A tryptophan, with its broad indole ring, is the most distinctive residue of the site considered here. It lies on a helix of the target, a glycoside hydrolase family 19 protein from an unclassified Phenylobacterium.

Target sequence: MTTTDAASVAITAERLLFVEPRLSREAAAPHAAALEAARPLGDLTTPARVRHFIAQAAHETQGFTRLRENMRYRDPATLDKLFKKVRDLAHARQLIAAGPEAIANCVYADRYGNGGPETGDGHDFRGGGYLHITFRDNYRAVGRATGMDLEGSPQLLENPTTAAQAAARFWKWKKINAAADRDDVRAVTALINPALVGLDDRRAYLGRARLVWP

Starting binder, a 74-residue minibinder: DEEEEKNFYFLNVQQEAKIARLMKGVEEDDEEALEELIEVMGNIPNPEYFFKQLGYSPEQVELFKRKKREYLAR

All structures and binding outcomes here are predictions, with no experiment behind them. Each design adds mutations to the template, the best binder so far, and is compared with it.

## Design 1

We begin with Q15H+E39Q. Binder Q15, in helix 2, rests against target N193, A195 and V197 and hydrogen-bonds to the A195 backbone. E39, in helix 3, forms a salt bridge with target R186 and touches L196.

The likely effect is that binding gets much weaker. No reliable pose emerges, so new contacts cannot be read. Removing the charge and reshaping the hydrogen-bonding side chain may both contribute.

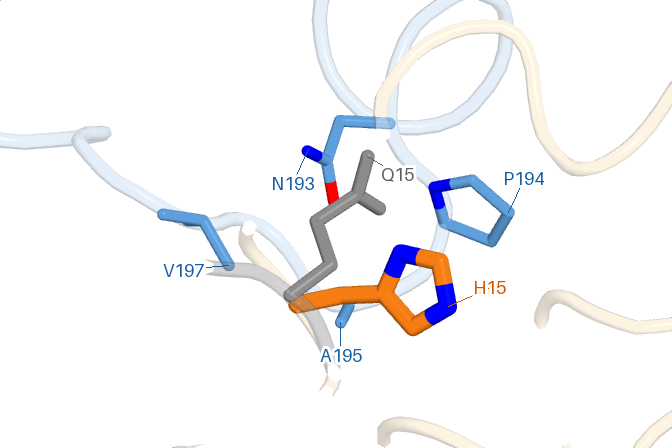
Q15H near target N193, P194, A195 and V197, with the old side chain gray, the new one orange and target residues blue. Dashes in these pictures mark polar contacts in a single prediction; the text goes by what most predictions agree on, which may be fewer bonds.

## Design 2

In N7G+L54M, loop residue N7 grazes target N138, while L54, in helix 4, grazes target K84 and R111.

The predicted outcome is a gain in binding, and this becomes the template. G7 makes no lasting contact, M54 forms a backbone hydrogen bond with target K84, and binder L11 leaves target F135. The new bond or glycine's flexibility may help.

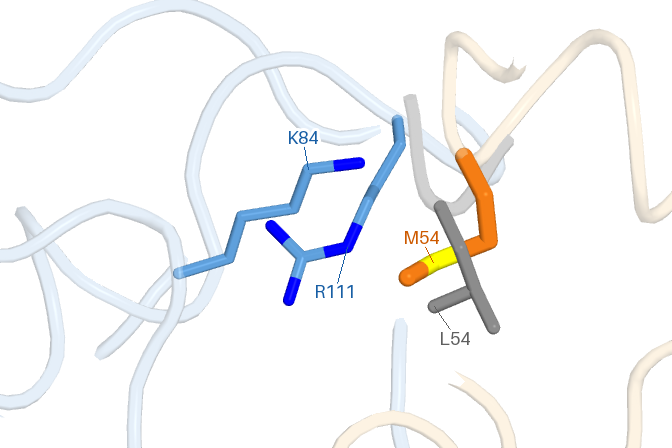
L54M beside target K84 and R111.

## Design 3

Q15R+M54Q changes the glutamine bonded to target A195 and the methionine bonded to target K84.

Modelled binding is far weaker than the template's. R15 still touches target N193 and A195 but loses the hydrogen bond and V197, while Q54 trades target K84 for a hydrogen bond to R111. Arginine may fit poorly where glutamine reaches the backbone.

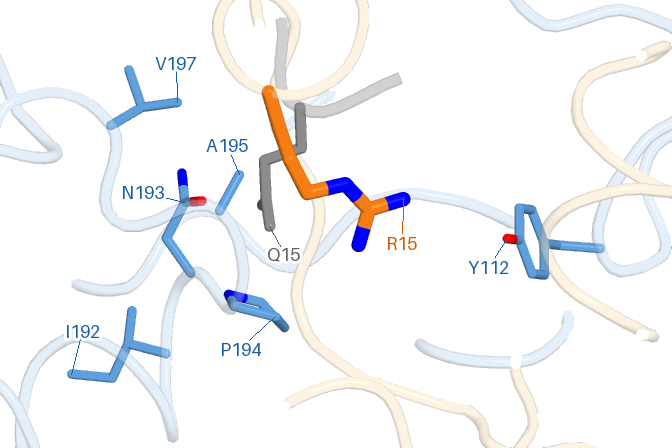
Q15R with target N193, P194, A195 and V197.

## Design 4

In L11V+Q14L, loop residue L11 lies against target P194, and Q14, in helix 2, only brushes target E69, Y73 and V197.

The prediction is no real change in affinity, so the template stays. V11 keeps the proline contact and L14 meets target F83. An added hydrophobic contact does not guarantee a gain.

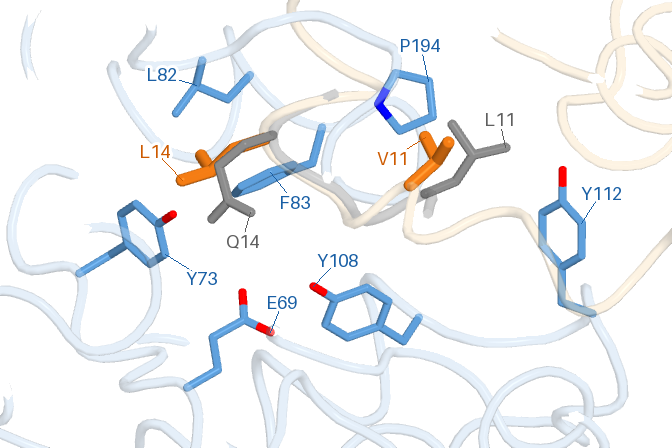
L11V and Q14L among target residues including Y73, F83 and P194.

## Design 5

I19L+Q53S alters I19, which touches target A195, and Q53, which lies along target R111 and Y112 and hydrogen-bonds to the Y112 backbone.

Computed binding worsens sharply. L19 has no stable contact, S53 keeps only its packing against target Y112, and binder Y49 loses that tyrosine. Serine is probably too short to replace glutamine, though the changed branching at position 19 may also matter.

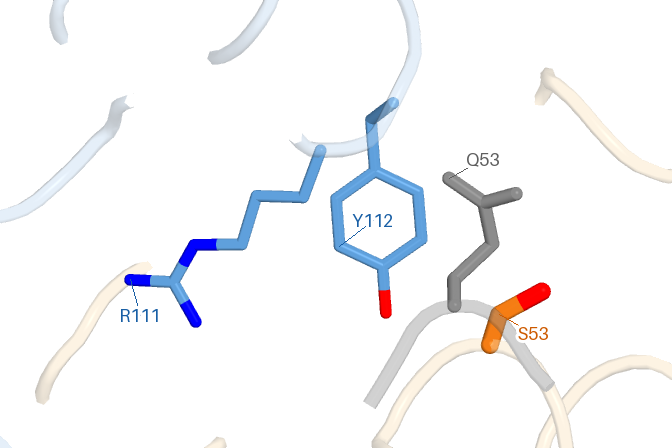
Q53S beside target R111 and Y112.

## Design 6

F10A+E39D shortens F10, a loop residue against target F170 and I192, and E39, the partner of target R186.

This variant is predicted to be a weaker binder than the template. A10 retains only target I192, while D39 keeps the salt bridge but loses target L196. Either loss of nonpolar contact could be responsible.

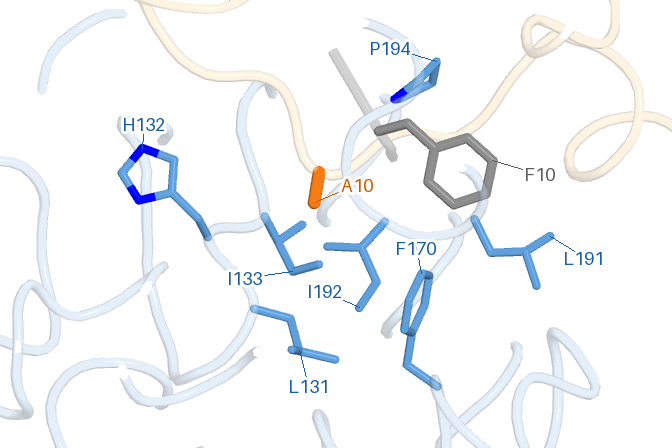
F10A with target residues including H132, I133, F170 and I192.

## Design 7

In V40M+F50Y, V40 in helix 3 sits against target A195, and F50 in helix 4 skims target Y112.

The likely effect is that binding gets much weaker. Both new residues keep the same partners, although binder N12 loses target T134. These contacts do not explain so large a drop.

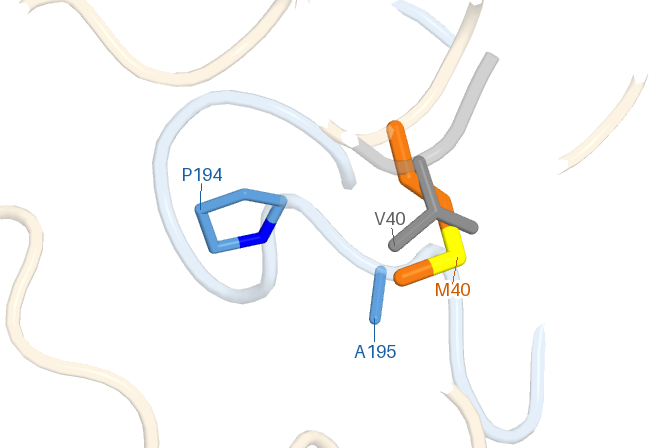
V40M beside target P194 and A195.

## Design 8

Y9V+N12D changes the loop before helix 2. Y9 makes a backbone hydrogen bond to target N138 and lies against F170, K174 and the tryptophan, W173. N12 touches target H132 and T134.

The computed outcome is a gain in binding, and both mutations join the template. V9 faces target P194 instead, suggesting a rearranged loop. D12 keeps the old contacts, adds target Y108 and hydrogen-bonds to H132. A short carboxylate may suit this polar spot, but the pair shares the credit.

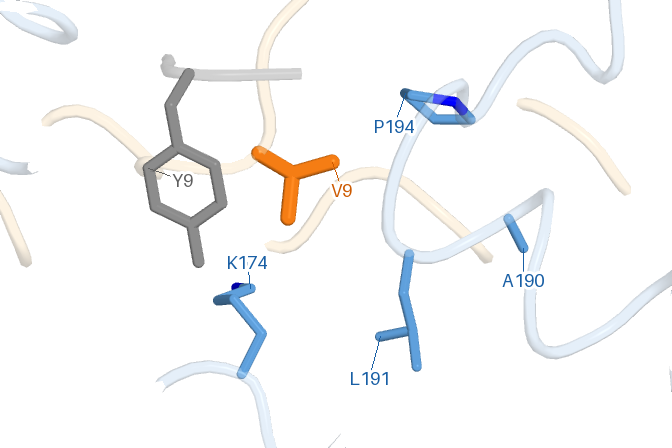
Y9V near target K174, A190, L191 and P194, with the old binder laid onto the new pose.

## Design 9

In Q14R+V40I, Q14 has only glancing contact with target Y73 and V197, and V40 touches target A195.

Predicted binding is on par with the template's, and the template is kept. R14 hardly reaches target V197, and I40 stays on A195. Position 14 seems permissive, and isoleucine may fit because it shares valine's beta branching.

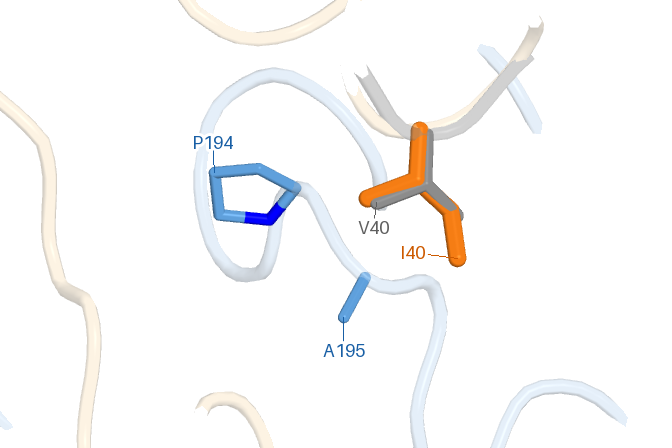
V40I beside target P194 and A195.

## Design 10

F8M+F10M replaces two loop aromatics. F8 covers target N138, A141, V142, F170, W173 and K174, and F10 now touches target N138.

The prediction is essentially unchanged affinity, so neither is adopted. M8 retains target N138, F170 and W173, M10 reaches I133 and F170, and binder E3 loses its salt bridges to target R140 and R144. Flexible, nonpolar methionine apparently substitutes for the rings.

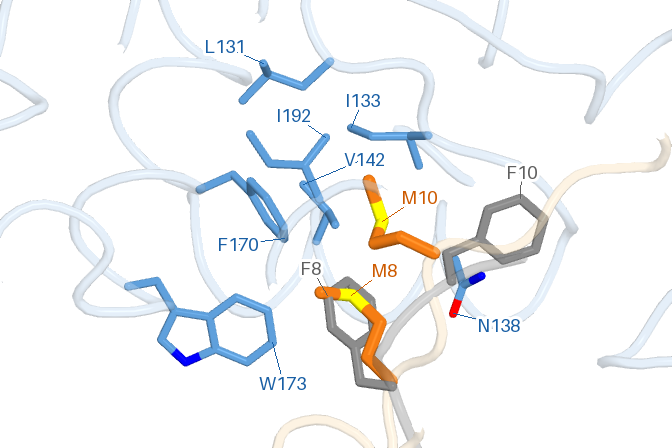
F8M and F10M among target residues including I133, N138, F170 and W173.

## Design 11

F10W+E39N changes the ring beside target N138 and the acid paired with target R186.

Modelled binding worsens. W10 spreads across target L131, H132, I133, F170 and I192, hydrogen-bonding to the I192 backbone. N39 scarcely reaches target R186 or L196, and binder E3 again loses its salt bridges. The losses plausibly outweigh the added packing.

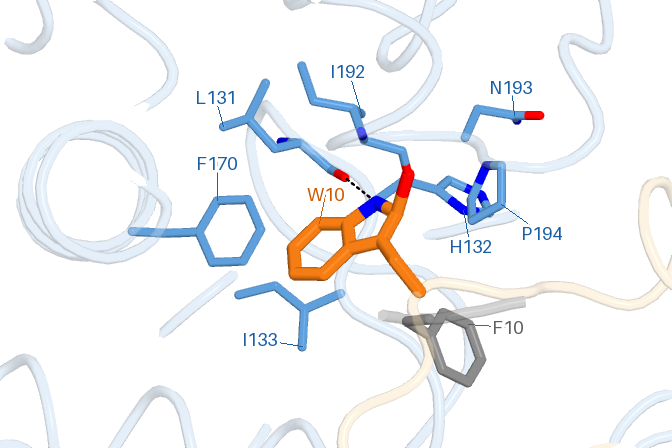
F10W with target L131, H132, I133, F170 and I192.

## Design 12

Q15E+E16D alters helix 2, where Q15 bonds to the backbone of target A195 and E16 pairs with target R111.

This variant is expected to bind far more weakly than the template. D16 keeps the salt bridge. E15 retains its packing but hydrogen-bonds to target N193 instead, and binder I19 slips off target A195. Glutamate lacks glutamine's amide donor, which may explain the lost backbone bond.

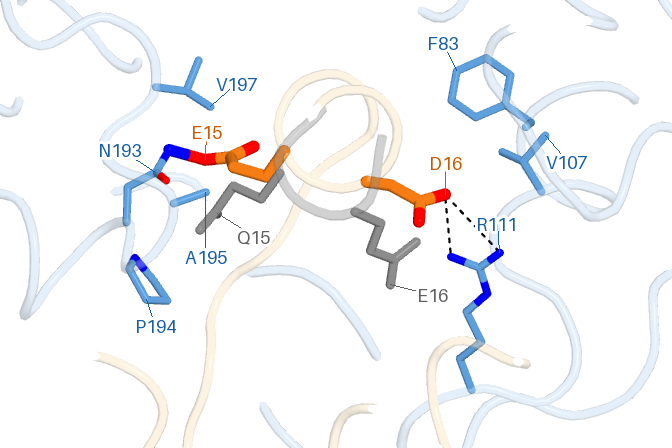
Q15E and E16D with target residues including R111, N193, A195 and V197.

## Design 13

In E3K+D12E, E3 in helix 1 pairs with target R140 and R144 and touches A141. D12 sits among target Y108, H132 and T134.

The likely effect is that binding gets much weaker. K3 holds no contact, E12 turns to hydrogen-bond with target N193, and binder V13 loses its backbone bond to target Y108. The longer acid may unsettle the loop, and the arginines may repel lysine.

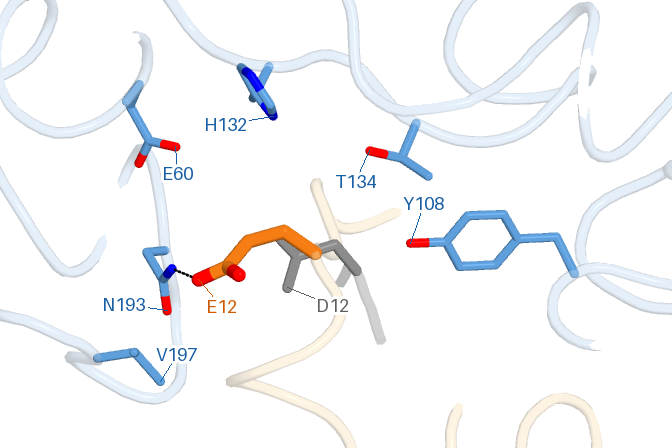
D12E with target residues including Y108, H132, T134 and N193.

## Design 14

L11Y+A17S changes L11, which rests on target P194, and A17, a helix 2 residue just within reach of target L82.

The predicted outcome is a loss of binding. S17 makes no lasting contact. Y11 lies against target Y108, Y112, T134 and F135, while binder D12 trades target H132 for N193. The bulky ring may gain its contacts at its neighbour's expense.

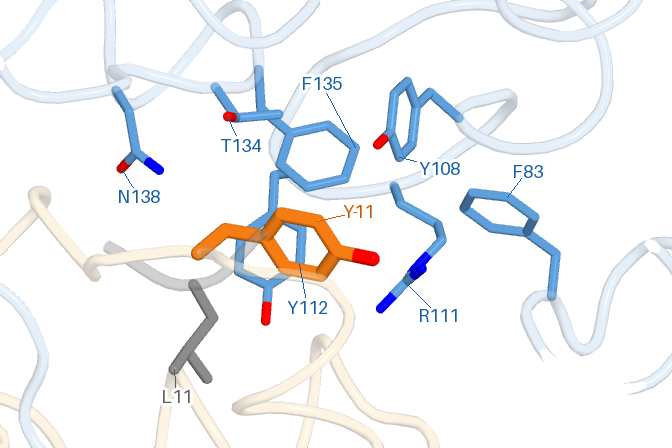
L11Y among target residues including Y108, Y112, T134 and F135.

## Design 15

E3V+I44L replaces the acid paired with target R140 and R144, and a loop isoleucine that grazes target P194.

Computed binding is on par with that of the template, which stays. V3 keeps only target A141, and L44 settles against P194. The salt bridges seem dispensable, unless new packing offsets their loss.

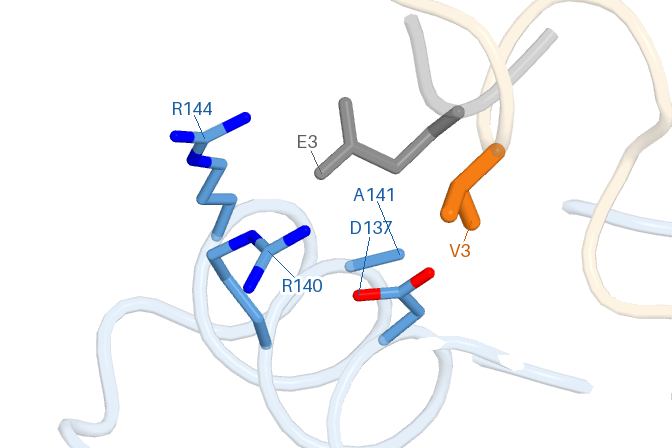
E3V near target D137, R140, A141 and R144.

## Design 16

E3Q+D12M neutralizes E3, beside the target arginines, and D12, the hydrogen-bond partner of target H132.

The prediction is a large loss of affinity. Q3 touches only target A141, M12 merely packs against H132, and binder V13 loses target Y108 altogether. Because design 15 tolerates an uncharged position 3, D12M is the likelier cause.

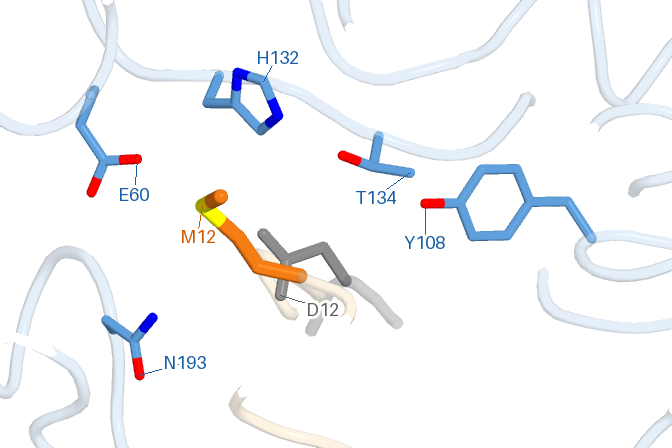
D12M with target residues including Y108, H132 and T134.

## Design 17

F10Y+E39D changes F10, next to target N138, and E39, which contacts target R186 and L196.

Predicted binding worsens. Y10 moves to target I133, and D39 again keeps R186 but loses L196. Every replacement of E39 accompanies a decline, suggesting that length matters alongside charge, though none is tested alone.

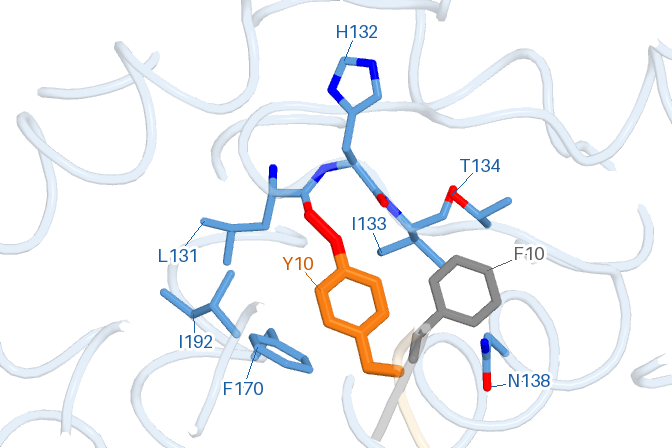
F10Y among target residues including I133, N138, F170 and I192.

## What the target favors

The best binder is design 8, carrying N7G+Y9V+N12D+L54M. It is predicted to bind far better than the start, with a confidently modelled interface.

Final sequence: DEEEEKGFVFLDVQQEAKIARLMKGVEEDDEEALEELIEVMGNIPNPEYFFKQMGYSPEQVELFKRKKREYLAR

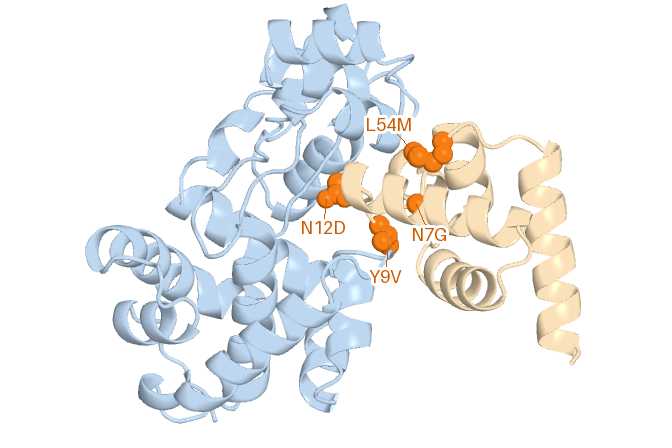
The final complex, with the target pale blue, the binder pale orange and side chains that differ from the start as orange spheres.

Mutations come in pairs, so preferences at single positions remain inferences. The predictions favor a short acid at binder position 12 for target H132, with V13 beside it holding target Y108. Along the target's N193 to V197 loop, they favor glutamine at 15, supported by K18, I19, N43 and valine or isoleucine at 40. Glutamate at 39 spans target R186 and L196, while E16 and Q53 engage target R111 and Y112.

The patch around target W173 accepts phenylalanine or methionine at binder position 8, and position 10 tolerates the same pair. Valine at 9 and leucine or valine at 11 suit target P194, and position 14 has latitude. The predictions argue against replacing Q15, lengthening D12, shortening or neutralizing E39, shortening Q53, and adding bulky rings at 10 or 11 simply to enlarge the interface.